# Shaping a nanobody against a Stentor autophagy-related protein

The target, an autophagy-related protein from Stentor coeruleus: MWKFKEDHTLDERKKEVGKIARFWPDKIPMVLEKFKNSRLDNIPKAKLLCPRTYSFFQFISCLRTKLKLDSKQALYVFANEKQLVTGDKSILELYEECKDEDGFLYLKYCEHETLGCNYNLSSE

The starting nanobody: EVQLVESGGGQVETGGSLRLSCQASGSTFEDYEPAWFRQRPGKEREFVATIAPGGTRTTYGSSVKGRFTISRDNAKSTVYLQMNSLKPEDTAVYYCYAFDIFDYSWGQGTQVTVSS

The two are predicted to dock like this:
């Protein structure tokens, strides 16, 4: 479940992706949310723009820095709440494989390797 | 978070040149991808130019390509927009924008007026 989808209709989300493509043509539109039961910090903004040239490793490195994680602290990222993302993909490859019908790439993060961070009520 | 201050706007005659500056503070500038946008009277804000964090790739809006040049000086945390061969339709408020994945900011804008 995504707070961003609860707050915005499909048409609104599609229009926003259209604006992003016009103003930031070299960025990938993303929504990043924390799994509900994660003890990690929230990021201040769920809607993100990631350079098309980034690898997923680069994205994770930036996210770890933003969350102030050291090397001992675990971080896992899931596409569409279900698919653990491996680090060898580019952001563009991930986007093309996993983008939503609205045009955003939806990611969730937590400190557990299991789906949903003990948040498995609707997707095991 | 990054804070941005534009300068270098003003009035210039058709065919003239101006150089806009945007000073960034509050964060590591070299990680940001800066851009210039403008808002012409009665129009929506439109893209002008961007430059990659490493300075190796630039992209321009079609209406300014060949006349405007974006550059950056990471040691001074500054982005420049060199505007040559200015036309009355370049009259606008020019905005600096800086972006990384998790943080972005707009400057307050600087007015450029090109007289005939």
């Amino acid at each position: 479940m995504w707070k961003f989808k609860e707050d915005h209709t499909l048409d609104e989300r599609k229009k926003e992706v259209g604006k992003i493509a016009r103003f930031w043509p070299d960025k990938i539109p993303m929504v990043l949310e924390k799994f509900k039961n994660s003890r990690l910090d929230n990021i201040p903004k769920a809607k993100l723009l990631c350079p098309r040239t980034y690898s997923f490793f680069q994205f994770i490195s930036c996210l770890r820095t933003k969350l102030k994680l050291d090397s001992k602290q675990a971080l896992y990222v899931f596409a569409n709440e279900k698919q653990l993302v491996t680090g060898d993909k580019s952001i563009l490859e991930l986007y093309e494989e996993c983008k939503d019908e609205d045009g955003f790439l939806y990611l969730k993060y937590c400190e557990h390797e299991t789906l949903g961070c003990n948040y498995n009520l609707s997707s095991e | 978070e990054v804070q941005l201050v534009e300068s270098g706007g003003g009035q210039v005659e058709t065919g003239g040149s101006l150089r806009l500056s945007c000073q960034a503070s509050g964060s590591t500038f070299e990680d940001y991808e800066p851009a210039w946008f403008r808002q012409r009277p009665g129009k929506e804000r439109e893209f002008v130019a961007t430059i990659a964090p490493g300075g190796t790739r630039t992209t321009y809006g079609s209406s300014v390509k060949g006349r405007f040049t974006i550059s950056r000086d990471n040691a001074k945390s500054t982005v420049y927009l060199q505007m040559n061969s200015l036309k009355p339709e370049d009259t606008a408020v020019y905005y600096c924008y800086a972006f990384d994945i998790f943080d972005y900011s707009w400057g307050q804008g600087t007015q450029v007026t090109v007289s005939s």

The site on the target includes a stretch from Arg22 to Lys27, a strand from Leu48 to Pro51 with Lys45 and Tyr54 in flanking loops, and a helix bearing Phe59, Cys62, Leu63 and Lys66. Numbering is sequential along each chain and follows no antibody scheme.

All structures and outcomes here come from computation, not experiment. Each round makes substitutions in the best design so far, called the reference.

## 1. Glu33Asp

The starting nanobody cannot be placed reliably on the target, so Glu33 in its CDR1 loop has no known partners. Can shortening it to aspartate matter?

It brings a large predicted gain and becomes the reference. Asp33 forms a salt bridge with target Lys27, despite the like charge of target Asp26 nearby. The shorter side chain may hold its carboxylate in a better position.

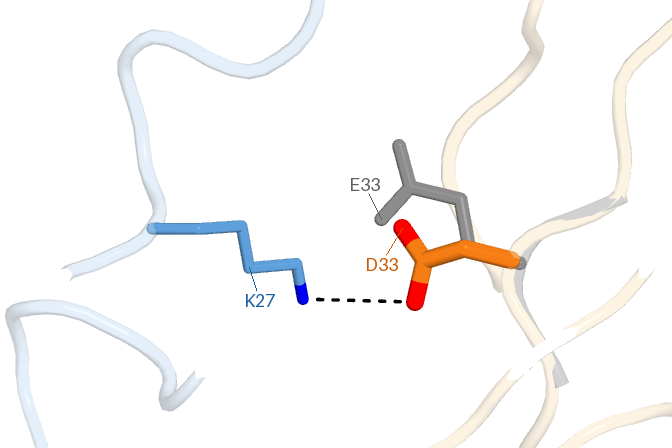
Glu33Asp beside target Lys27, with the old binder laid onto the new pose, the old side chain gray, the new one orange and the target blue. Here and below, any dashes link polar atoms that lie close in one sampled model; only those that persist from model to model count as bonds in the text.

## 2. Phe99Leu and Asp100Leu

In CDR3, Phe99 rests against target Trp24, Lys27 and Leu49, while the backbone of Asp100 hydrogen-bonds to target Lys45. What happens if both become leucine?

Predicted binding is reduced. Leu99 loses Lys27, and Leu100 finds no lasting partner. Binder Thr50 also loses its hydrogen bond to target Trp24, and binder Ile101 leaves target Leu48. Either substitution could be responsible.

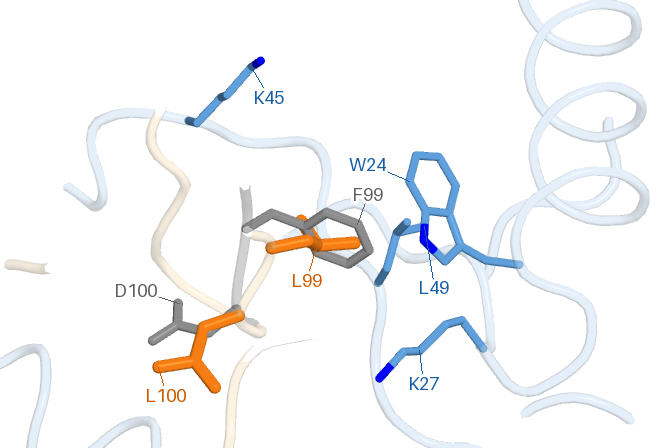
Phe99Leu and Asp100Leu with target Trp24, Lys27, Lys45 and Leu49.

## 3. Phe99Leu

What if leucine replaces only Phe99, the ring against target Trp24, Lys27 and Leu49?

The predicted loss is large. Leu99 keeps Trp24 and Leu49, but the Lys27 contact and binder Thr50's hydrogen bond again disappear. Hydrophobic character alone seems insufficient here.

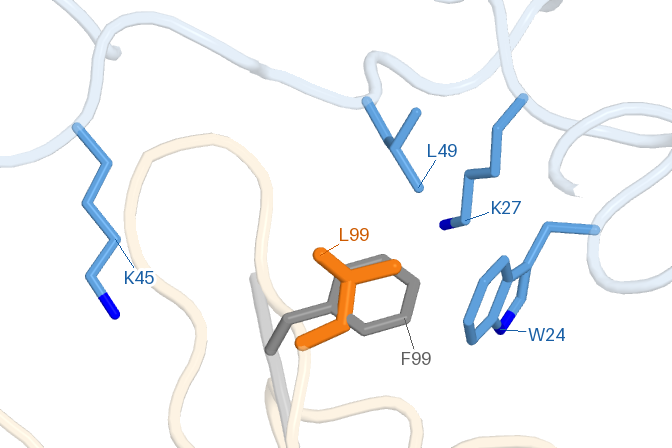
Phe99Leu with target Trp24, Lys27, Lys45 and Leu49.

## 4. Asp103Gly

Asp103 in CDR3 forms a salt bridge with target Lys66. How does the loop fare with glycine there?

Predicted binding is sharply reduced. Gly103 makes no stable contact. The missing charge pair is the likely cause, perhaps compounded by a more flexible backbone.

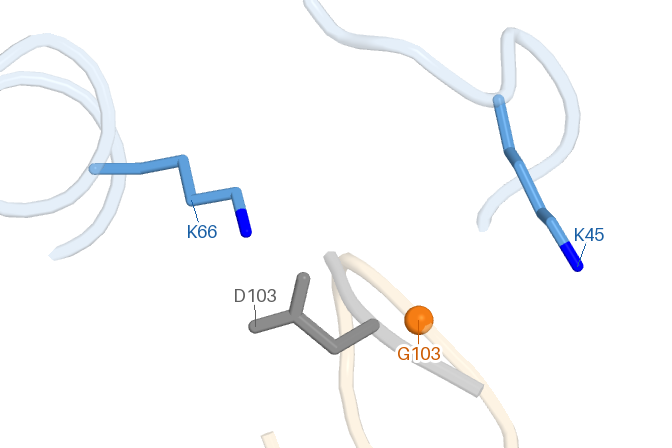
Asp103Gly with target Lys45 and Lys66.

## 5. Asp100Gln and Ile101Tyr

Asp100 holds target Lys45 through its backbone, and its CDR3 neighbor Ile101 nestles among target Leu48, Cys50, Pro51, Tyr54 and Phe59. What do glutamine and tyrosine do in their places?

They cause a large predicted loss, and the nanobody no longer has a reliable placement. Tyrosine may be too bulky for the pocket, though this round cannot separate the two effects.

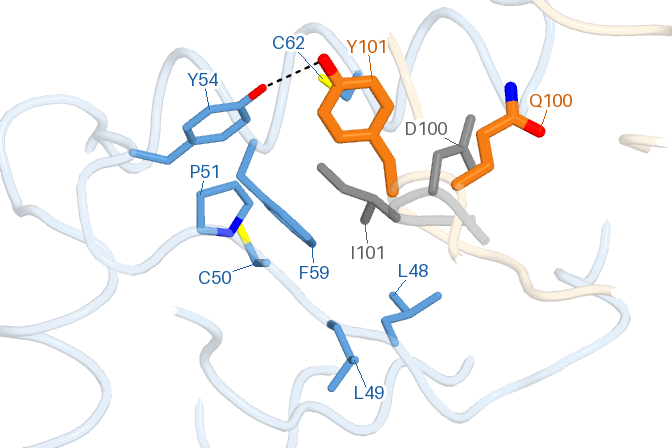
Asp100Gln and Ile101Tyr with target Leu48, Cys50, Pro51, Tyr54 and Phe59.

## 6. Pro34Leu and Ala52Asn

Neither Pro34 in CDR1 nor Ala52 in CDR2 touches the target consistently. Does changing them to leucine and asparagine make a difference?

Predicted binding is improved, and both enter the reference. Leu34 still has no steady partner, and Asn52 only grazes target Asp26. These contacts neither explain the gain nor show which substitution supplies it.

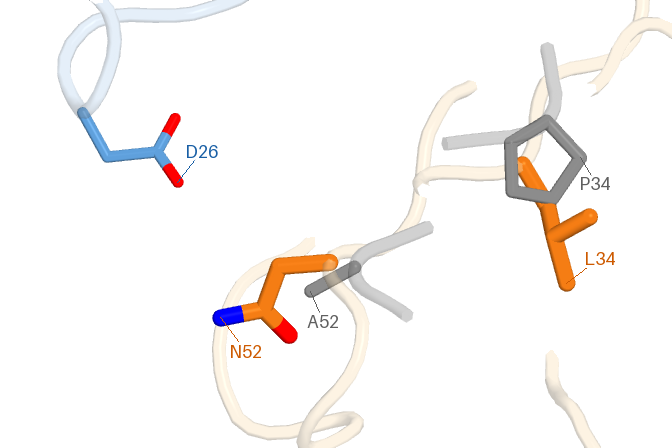
Pro34Leu and Ala52Asn with target Asp26.

## 7. Phe99Leu

In this reference, binder Phe99 lies against target Trp24 and Leu49. How does leucine fare in the new setting?

Again there is a large predicted loss. Leu99 keeps both partners and binder Tyr97 now meets target Trp24, while binder Thr50 loses its hydrogen bond to that residue. Leucine's shorter, branched shape may fit less well.

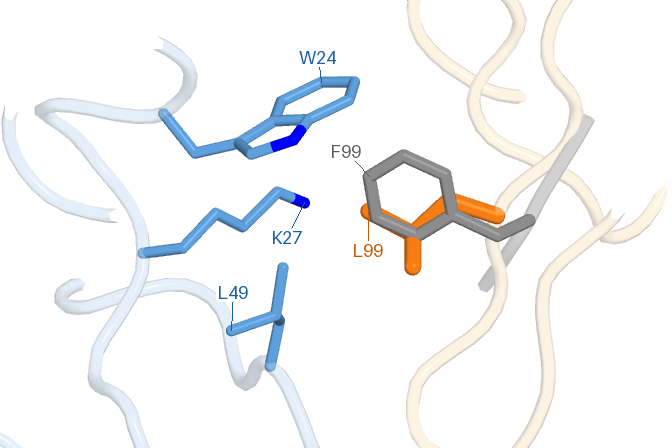
Phe99Leu with target Trp24, Lys27 and Leu49.

## 8. Arg57Lys

Arg57 in CDR2 leans on target Pro25. Is lysine, with the same charge, an equivalent?

No, predicted binding is greatly reduced. Lys57 has no steady contact, and binder Thr50 lets go of target Trp24, although binder Phe37 and Tyr97 reach target Phe23 and Trp24, respectively. Arginine's length or flat tip may help seat CDR2.

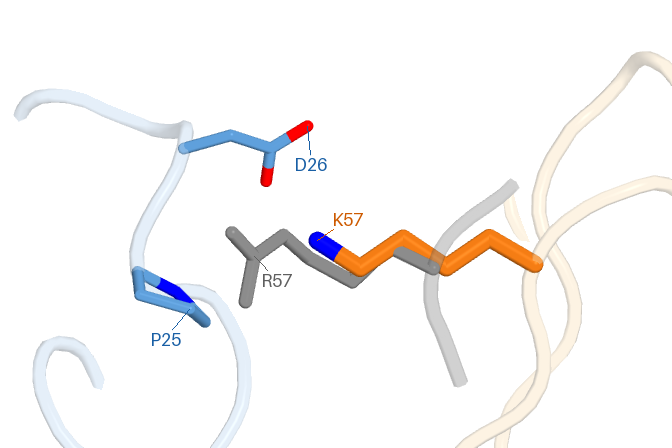
Arg57Lys with target Pro25 and Asp26.

## 9. Tyr104Asp

Tyr104 in CDR3 lies against target Lys45. What comes of trading its ring for a small acid?

The result is a predicted gain, and Asp104 joins the reference. It only brushes Lys45, with no salt bridge. Longer-range attraction to this lysine-bearing surface is a plausible reason.

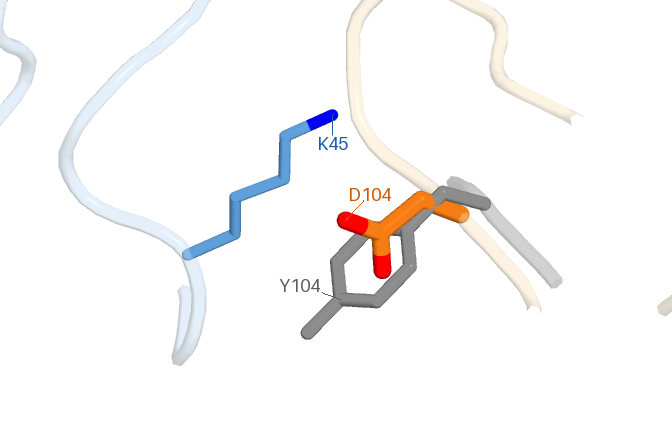
Tyr104Asp with target Lys45.

## 10. Phe99Arg

Binder Phe99 spans target Trp24 and Leu49. What does a charged arginine do between them?

Predicted binding is essentially unchanged, and the reference keeps phenylalanine. Arg99 retains only Leu49, while binder Tyr97 meets target Trp24 and binder Thr59 meets target Pro25. Binder Thr50 moves its hydrogen bond from target Trp24 to the backbone of target Phe23, so losing the Trp24 bond need not be costly. Arginine may pass because, like phenylalanine, it is long and ends in a flat group.

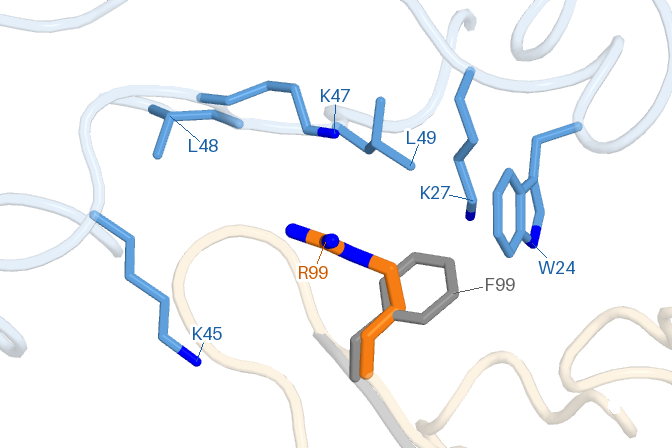
Phe99Arg with target Trp24, Lys27, Lys45, Lys47, Leu48 and Leu49.

## 11. Phe99Leu and Phe102Leu

Phe99 touches target Trp24 and Leu49, while Phe102, also in CDR3, sits among target Leu48, Phe59, Cys62, Leu63 and Lys66. Can leucines replace both rings?

The pair gives a predicted loss. Leu99 keeps its partners, but Leu102 misses target Phe59, and binder Ile101 loses target Leu48. Binder Thr50 shifts its hydrogen bond as in round 10. Since Phe99Leu alone was costly, the effect of Phe102Leu remains uncertain.

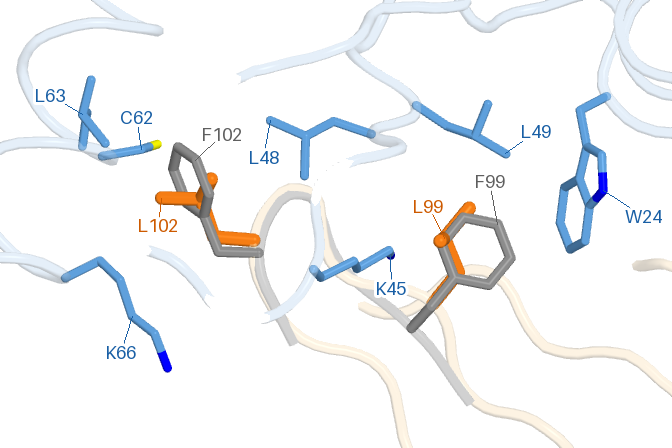
Phe99Leu and Phe102Leu with target Trp24, Leu48, Leu49, Cys62, Leu63 and Lys66.

## 12. Phe102Tyr

Binder Phe102 fits between target Leu48 and the helix. What does adding a hydroxyl do?

Predicted binding is reduced. Tyr102 keeps the same partners and even adds a hydrogen bond to the backbone of target Phe59. Stripping water from the hydroxyl in this oily pocket probably costs more than the bond returns.

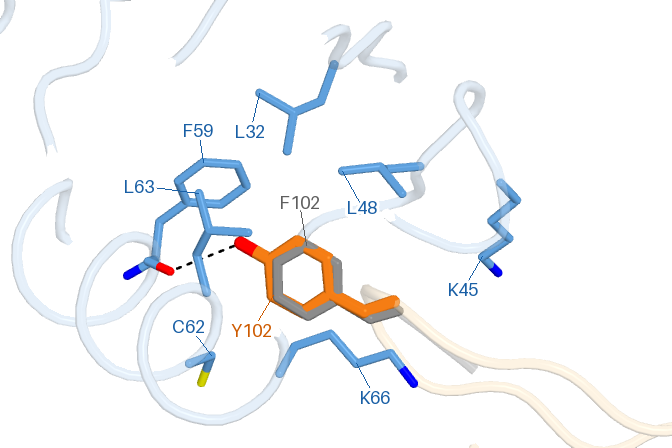
Phe102Tyr with target Leu32, Leu48, Phe59, Cys62, Leu63 and Lys66.

## 13. Ile101Phe

Binder Ile101 now contacts target Leu48, Cys50, Pro51 and Tyr54. Would a larger hydrophobic side chain suit this pocket?

A large predicted loss follows. Phe101 keeps only Cys50 of those partners and shifts to target Leu49, Phe59 and Cys62, while binder Phe102 loses target Phe59. The adjacent rings may be competing for room.

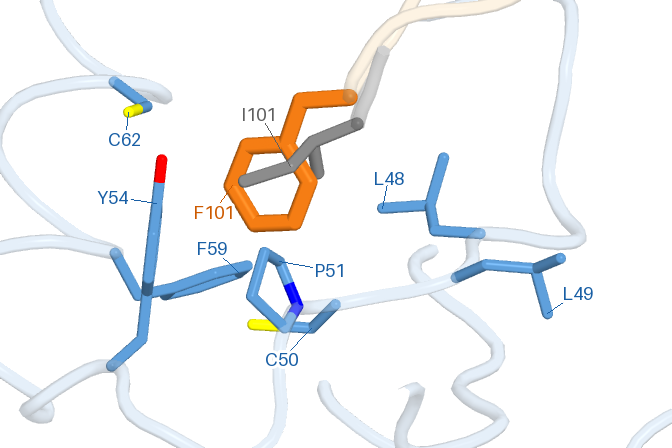
Ile101Phe with target Leu48, Leu49, Cys50, Pro51, Tyr54, Phe59 and Cys62.

## 14. Thr50Pro and Tyr97Arg

Thr50 in CDR2 touches and hydrogen-bonds to target Trp24, and Tyr97 in CDR3 skims target Lys45. How do proline and arginine compare?

Predicted binding is much reduced. Pro50 touches Trp24 without the hydrogen bond, Arg97 brings positive charge near Lys45, and binder Thr59 loses its bond to the backbone of target Phe23. Both lost bonds and repulsion could contribute.

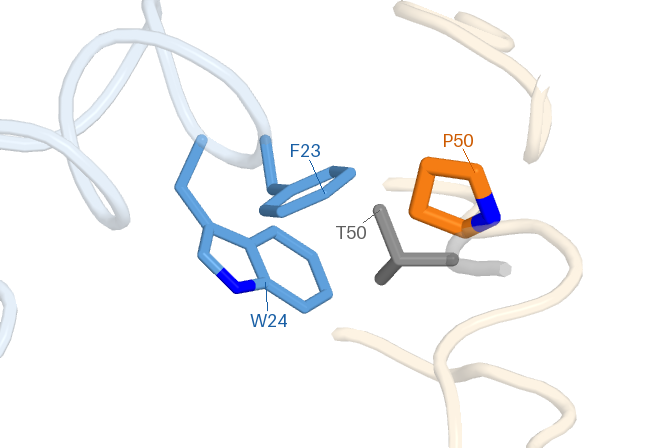
Thr50Pro with target Phe23 and Trp24.

## 15. Phe99Val

Can compact valine take over binder Phe99's place against target Trp24 and Leu49?

It yields a predicted loss. Val99 touches only Trp24, which the binder's framework residue Phe47 no longer contacts. Valine is probably too short to reach across to Leu49.

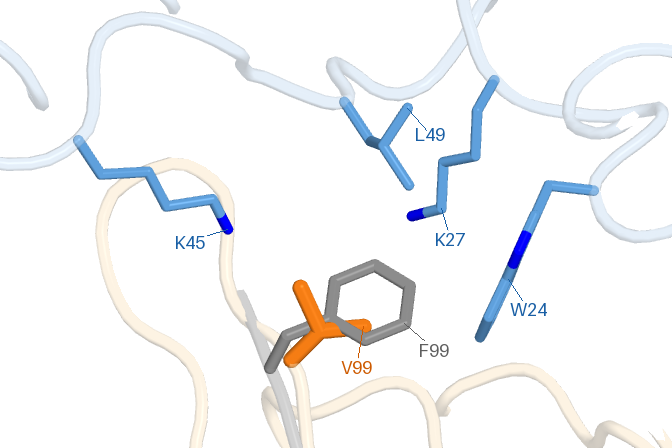
Phe99Val with target Trp24, Lys27, Lys45 and Leu49.

## 16. Asp33Gly and Phe99Asn

Binder Asp33 pairs with target Lys27 but lies near target Asp26, and binder Phe99 covers target Trp24 and Leu49. What if they become glycine and asparagine?

Together they bring a large predicted loss. Gly33 has no lasting contact, and Asn99 exchanges hydrophobic packing for a hydrogen bond to Lys27. That bond presumably cannot repay both the salt bridge and the packing.

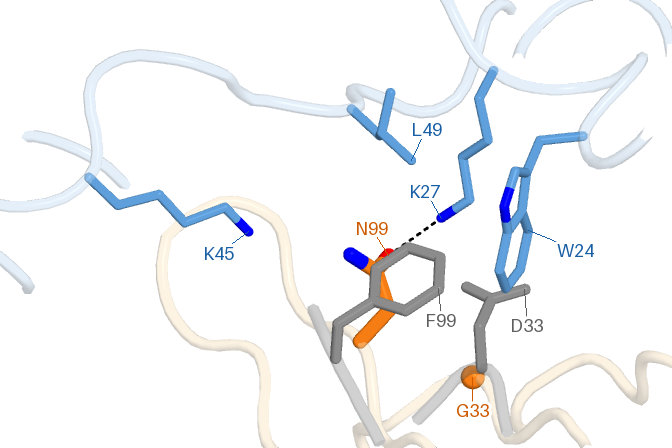
Asp33Gly and Phe99Asn with target Trp24, Lys27, Lys45 and Leu49.

## 17. Ile101Tyr

Binder Ile101 sits among target Leu48, Cys50, Pro51 and Tyr54. How does tyrosine fare there without an accompanying substitution?

Predicted binding is strongly reduced. Tyr101 hydrogen-bonds to Tyr54 and reaches target Cys62, but gives up Leu48 and Cys50. As with phenylalanine, a ring seems a poor match for this pocket.

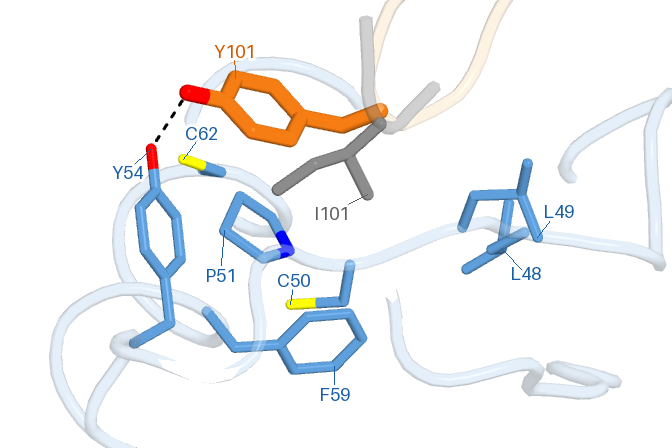
Ile101Tyr with target Leu48, Cys50, Pro51, Tyr54 and Cys62.

## 18. Asn52Lys

Asn52 in CDR2 lightly touches target Asp26. What happens when lysine offers that acid an opposite charge?

The outcome is a large predicted loss. Lys52 does form the salt bridge, but it also approaches target Lys27. Binder Phe47 and Thr50 leave target Trp24, which binder Phe37 and Tyr97 contact instead. Repulsion and this rearrangement may outweigh the new charge pair.

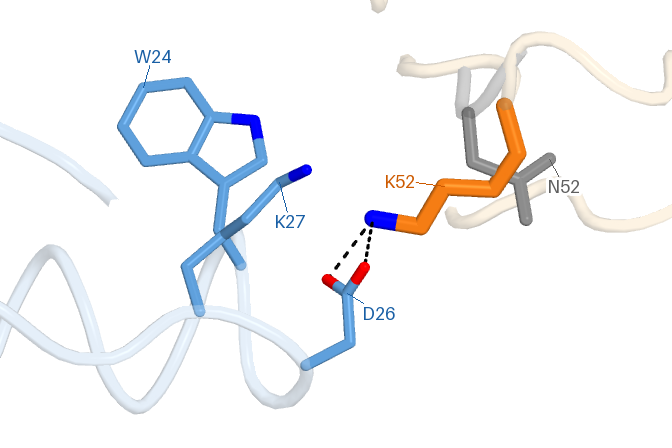
Asn52Lys with target Trp24, Asp26 and Lys27.

## What this target wants

The best design is the reference from round 9, carrying Glu33Asp, Pro34Leu, Ala52Asn and Tyr104Asp. It shows a large predicted gain over the start and has a confidently modelled interface.

Its sequence: EVQLVESGGGQVETGGSLRLSCQASGSTFEDYDLAWFRQRPGKEREFVATINPGGTRTTYGSSVKGRFTISRDNAKSTVYLQMNSLKPEDTAVYYCYAFDIFDDSWGQGTQVTVSS

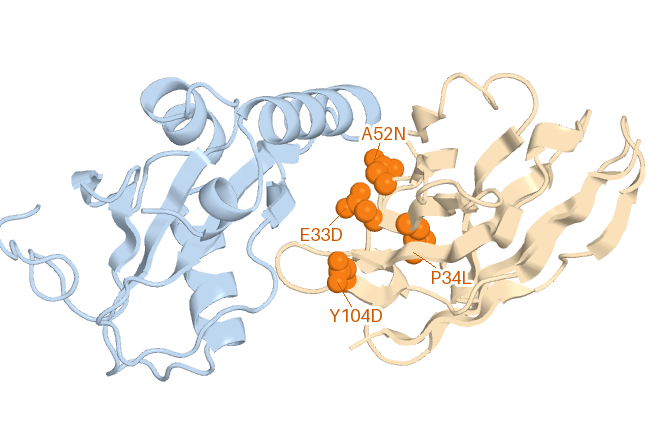
The final complex, with the target pale blue, the binder pale orange and side chains that differ from the start as orange spheres.

The predictions favor a closely fitted hydrophobic CDR3, with Ile101 against the target's strand and Tyr54, and Phe102 against its helix. Binder position 99 appears to need a long side chain with a flat end: phenylalanine spans target Trp24 and Leu49, and arginine does about as well.

Around this core, they favor binder acids facing target lysines: Asp33 with Lys27, Asp103 with Lys66 and, more loosely, Asp104 near Lys45, which also bonds to the backbone of binder Asp100. Binder Phe47, Thr50 and Thr59 hold target Phe23 and Trp24 through packing and hydrogen bonds. Binder Arg57 and the pair Leu34 and Asn52 are also favored, for less certain reasons.

In the binder, the predictions argue against leucine or valine at 99, aromatic rings at 101, tyrosine at 102, glycine at 103 and lysine at 52 or 57. At this site, they favor preserving the existing fit over adding a hydrogen bond or salt bridge that disturbs it.